User: The target is a DUF1353 domain-containing protein from Gammaproteobacteria.

Target sequence: MSTFQGEAITRWLPNREMQLLENFAFIDSKKLKWLAPIDSIVDGSSIPRIFWTVIGSPFVGKHRRASIIHDVYCQTKERPYKLVHKMFYEAMRCDGVSYLKAKVMYLAVKLGGPKWRE

Starting minibinder: SKEQQEKIFGIIEKKVDKAEDAIVEAREAKGLANAPKSEAEQKEMFKIFMKLYKELLARLAAQ

Model: All structures and binding outcomes here are computer predictions, not measurements.

User: What does Glu20Trp + Ile48Asp do in the first trial?

Model: Computed binding goes down sharply. On binder helix 1, Trp20 trades a salt bridge to target Lys110 for a hydrogen bond to target Tyr81. On helix 2, Asp48 largely loses hold of target Leu111. A charge beside that leucine is probably costly, though neither substitution is isolated.

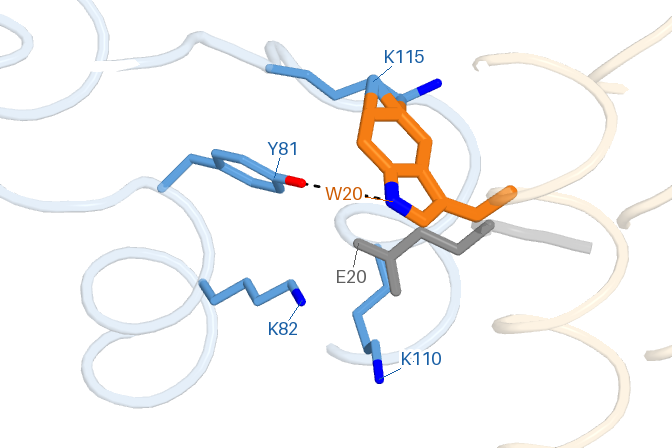
Glu20Trp, with the old side chain gray, the new one orange, and target Tyr81, Lys82, Lys110 and Lys115 blue. Only one of the repeated predictions is pictured each time, with dashes for its possible hydrogen bonds; a bond that most other predictions lack is treated as absent in the text.

User: What about Phe9Ser + Gln42Gly?

Model: The pair is predicted to be harmless. In helix 1, Ser9 replaces ring contacts with target Tyr99, Leu100 and Lys103 by a hydrogen bond to that tyrosine. In helix 2, Gly42 lets go of target Pro48. Without a gain, the parent stays.

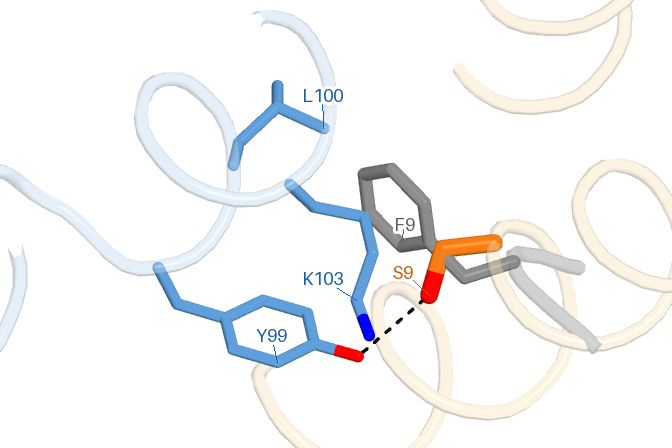
Phe9Ser beside target Tyr99, Leu100 and Lys103.

User: And Phe46Tyr?

Model: Computed binding holds steady. This helix 2 ring still lies against target Ile50, Phe51 and Val54, and its new hydroxyl bonds to target Thr53 without evident benefit.

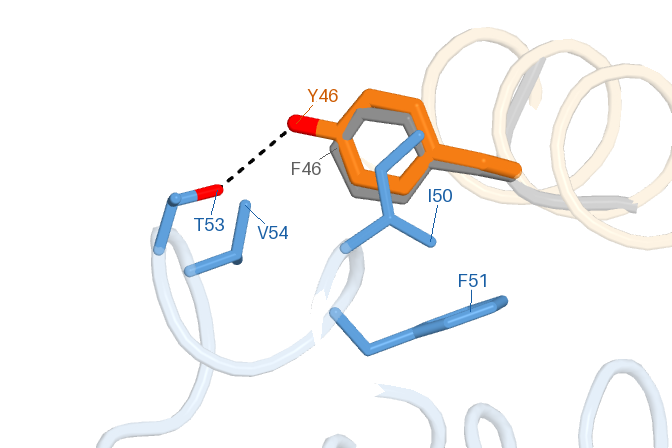
Phe46Tyr with target Ile50, Phe51, Thr53 and Val54.

User: How does Ile12Lys fare?

Model: It is a large predicted loss. Ile12, in binder helix 1, only grazes target Leu107, and lysine finds no lasting partner. The binder shifts, losing contacts from its Phe9 and Glu13 while forming others. The isoleucine may support the binder's own helix packing.

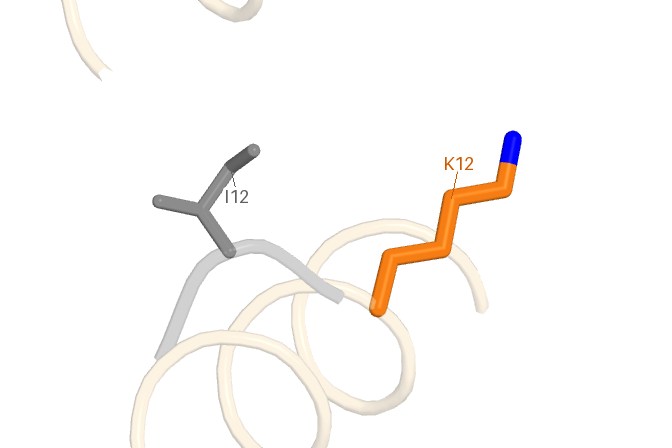
Ile12Lys, with the old binder overlaid on the new pose and no target residue near enough to draw.

User: What happens with Phe9Tyr?

Model: The calculation is indifferent. Tyrosine keeps the contacts with target Leu100 and Lys103, though not with target Tyr99.

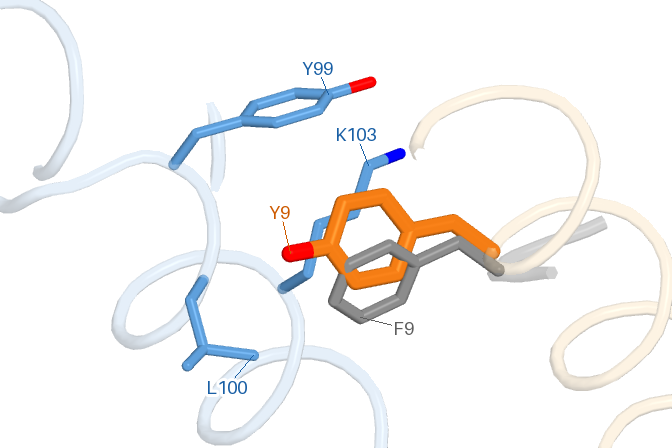
Phe9Tyr near target Tyr99, Leu100 and Lys103.

User: And Val16Leu + Ile48Trp?

Model: This trial is computed to be unfavorable. Leu16, in binder helix 1, adds target Leu111 to its contacts with target Leu107 and Lys110, while binder Trp48 hardly reaches Leu111. The extra bulk may fit poorly, but either substitution could be responsible.

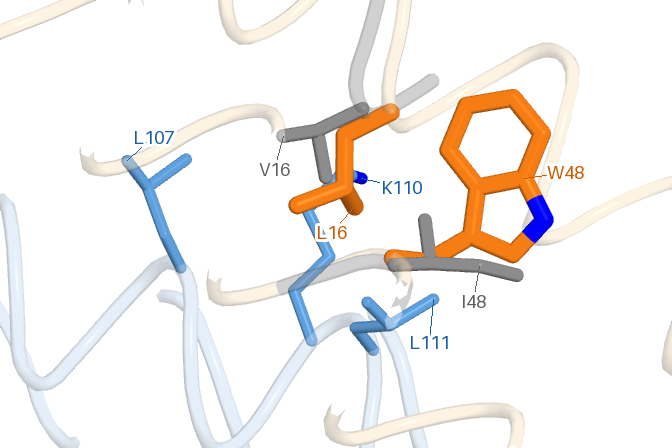
Val16Leu + Ile48Trp with target Leu107, Lys110 and Leu111.

User: What does Ile48Phe + Phe49Met give?

Model: A predicted loss. Binder Phe48 still meets target Leu111. Its helix 2 neighbor Met49 keeps target Phe51 and gains Leu111, but loses target Val54, Val104 and Ala108. A flexible chain may fill this hydrophobic patch less well than a ring.

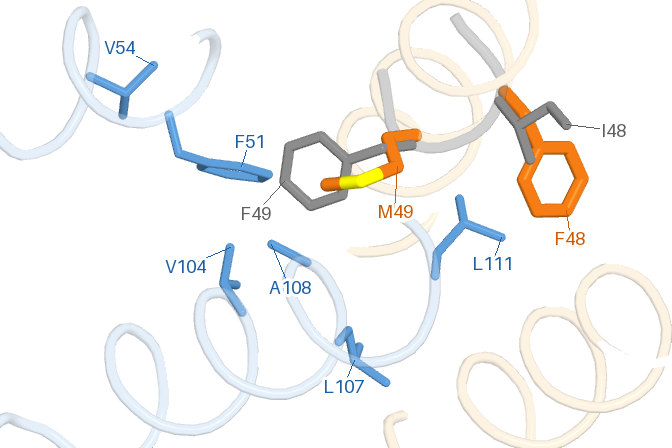
Ile48Phe + Phe49Met among target Phe51, Val54, Val104, Ala108 and Leu111.

User: What about Phe49Tyr?

Model: Computed binding is about the same. The ring rests against target Phe51, Leu107 and Ala108, and hydrogen-bonds to the backbone of target Val104, which may offset the cost of burying a hydroxyl.

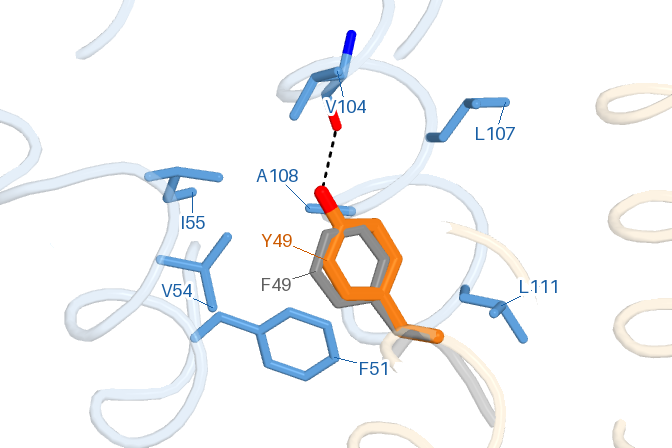
Phe49Tyr among target Phe51, Val104, Leu107 and Ala108.

User: And Ala33Ser + Phe46Tyr?

Model: Together they are predicted to be neutral. Ser33, in the binder's loop, makes closer contact with target Arg117, and binder Tyr46 again bonds to target Thr53. Added contacts need not mean a gain.

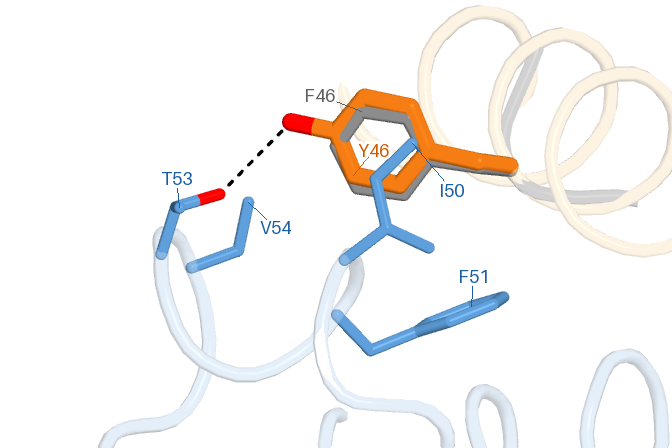
Phe46Tyr beside target Ile50, Phe51, Thr53 and Val54.

User: How does Gln5Lys do?

Model: Computed binding hardly moves. Either side chain, early in helix 1, only brushes target Tyr99.

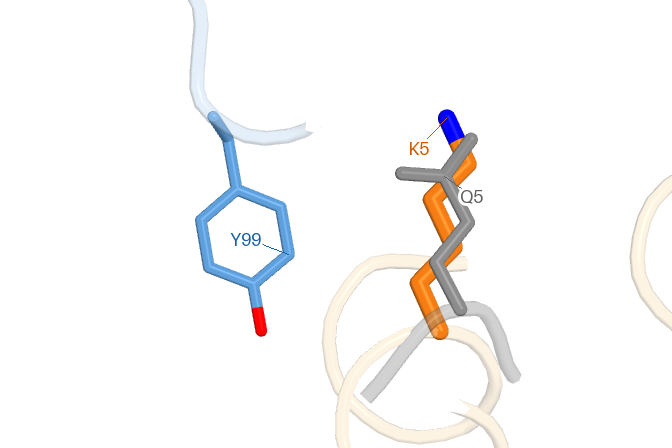
Gln5Lys near target Tyr99.

User: And Glu28Asp?

Model: It is neither favored nor disfavored by the calculation. The shorter acid on helix 1 forms a salt bridge with target Arg117, which glutamate scarcely meets. Competition from water may leave that bridge worth little.

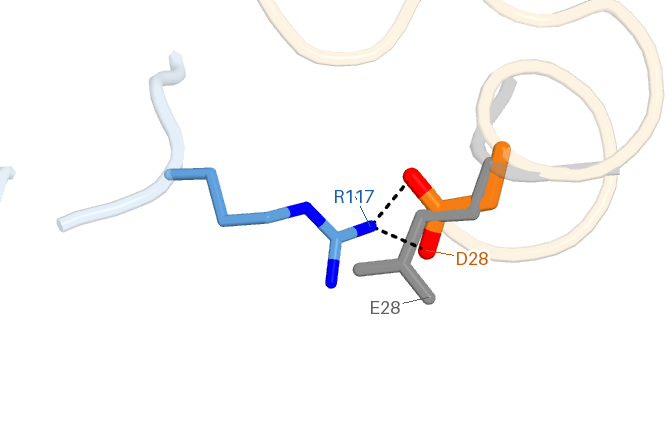
Glu28Asp with target Arg117.

User: What happens with Lys37Ala?

Model: Computed binding goes up, and this design becomes the parent. The loop lysine hydrogen-bonds to the backbone of target Gly113 but sits near the like charge of target Lys115. Alanine has no stable contact, so relief from repulsion plausibly outweighs the lost bond. Binder Glu13 and Asp21 also gain salt bridges to target Lys103 and Lys82, respectively, and binder Ile23 settles against target Lys115.

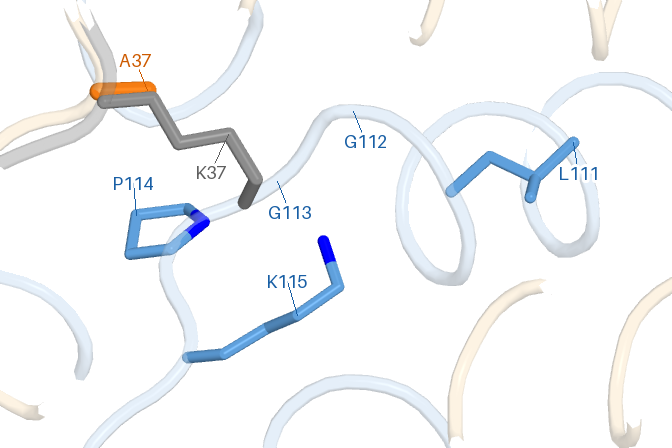
Lys37Ala near target Leu111, Gly112, Gly113, Pro114 and Lys115.

User: What about Phe46Trp + Phe49Met?

Model: The calculation strongly disfavors it. Binder Trp46 keeps the same partners, while binder Met49 loses target Val54 and Val104. Both trials containing Met49 are predicted losses, which casts suspicion on it, but it is never tried alone.

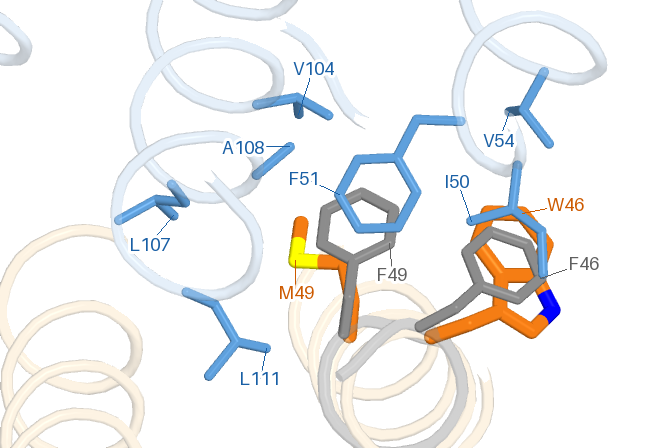
Phe46Trp + Phe49Met among target Ile50, Phe51, Val54, Val104 and Leu111.

User: And Asp21Lys?

Model: Reversing this helix 1 charge is predicted to be harmless. The salt bridge to target Lys82 disappears, so it seems dispensable. Meanwhile, binder Glu13 replaces binder Glu20 in pairing with target Lys110.

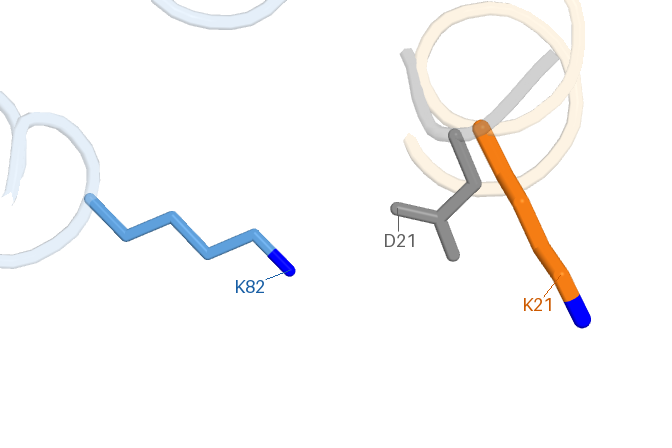
Asp21Lys beside target Lys82.

User: How does Phe9Val + Met45Gln fare?

Model: It is a predicted gain, and both substitutions join the parent. Binder Val9 keeps target Tyr99 and Lys103 but leaves Leu100. Gln45, in binder helix 2, keeps target Gly112 but leaves Leu111. Binder Gln5 now meets target Tyr99, and binder Leu60 reaches target Leu100. The helices may seat better, but neither substitution can take the credit alone.

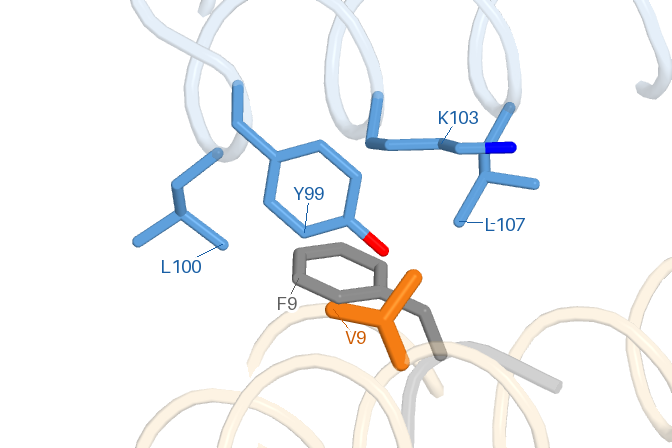
Phe9Val with target Tyr99, Leu100, Lys103 and Leu107.

User: What does Ala33Leu + Leu52Val do?

Model: Computed binding stays level. Binder Leu33 lies along target Lys115, Trp116 and Arg117, while position 52 in helix 2 still only skims target Leu111. The contacts do not explain the lack of gain.

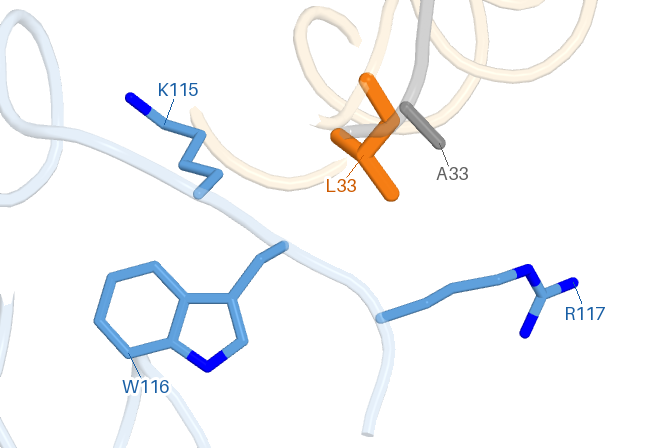
Ala33Leu beside target Lys115, Trp116 and Arg117.

User: And Asp17Glu?

Model: No real change is predicted. The longer acid on helix 1 keeps the salt bridge to target Lys110 and adds one to target Lys82, which again seems to matter little.

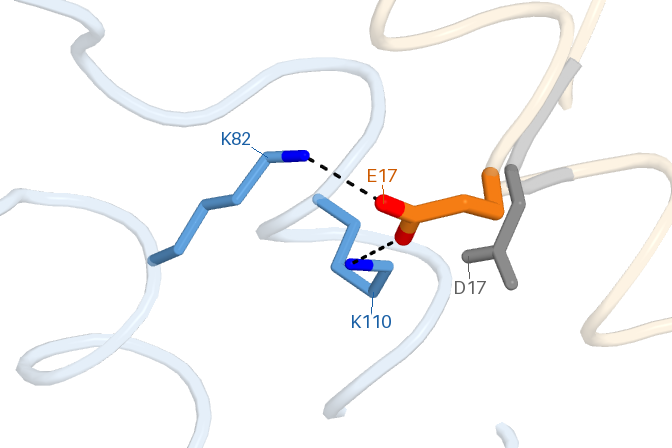
Asp17Glu with target Lys82 and Lys110.

User: What about Glu20Lys?

Model: It is computed to be neutral. Binder Lys20 loses the bridge to target Lys110 and sits near the positive target Lys82. Binder Glu13 picks up target Lys110, perhaps compensating.

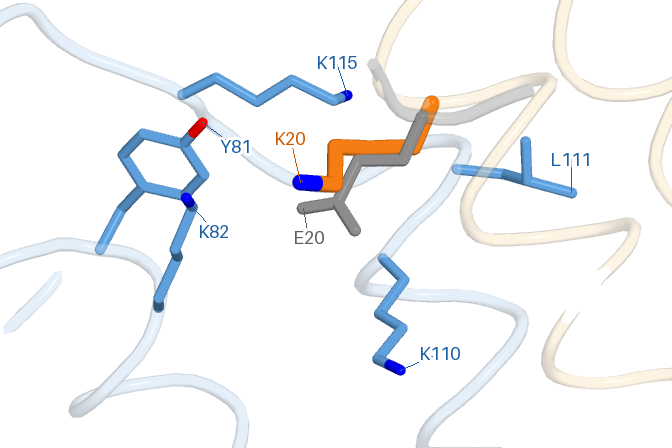
Glu20Lys near target Tyr81, Lys82, Lys110 and Lys115.

User: Which design comes out best overall?

Model: The parent carrying Phe9Val + Lys37Ala + Met45Gln, a large predicted gain over the start, with a confidently modelled interface.

Its sequence: SKEQQEKIVGIIEKKVDKAEDAIVEAREAKGLANAPASEAEQKEQFKIFMKLYKELLARLAAQ

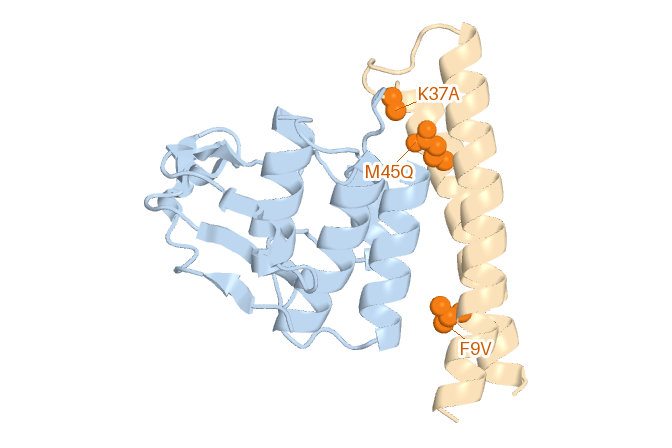
The whole final complex, with the target pale blue, the binder pale orange and the substituted side chains as orange spheres.

User: What does this target want from a binder?

Model: The predictions favor a hydrophobic face on helix 2. Binder Phe46 covers target Ile50, Phe51 and Val54, while binder Phe49 spans from target Phe51 and Val54 to Val104, Leu107, Ala108 and Leu111. Tyrosine is tolerated at either position, and binder Met50 and Tyr53 extend the patch. The predictions also favor keeping binder Ile12, Val16 and Ile48 as branched hydrophobic residues, although the last two change only in paired substitutions.

Around this core, binder acids at 13, 17, 20 and 21 meet target lysines, though either 20 or 21 can be reversed with little predicted effect. Small, uncharged alanine is favored at binder position 37, as is Val9 together with Gln45.

On the binder, the predictions argue against lysine at 12, or at 37 beside target Lys115. Less certainly, since the evidence comes from pairs, they also discourage methionine at 49 and an acid or bulky ring at 48.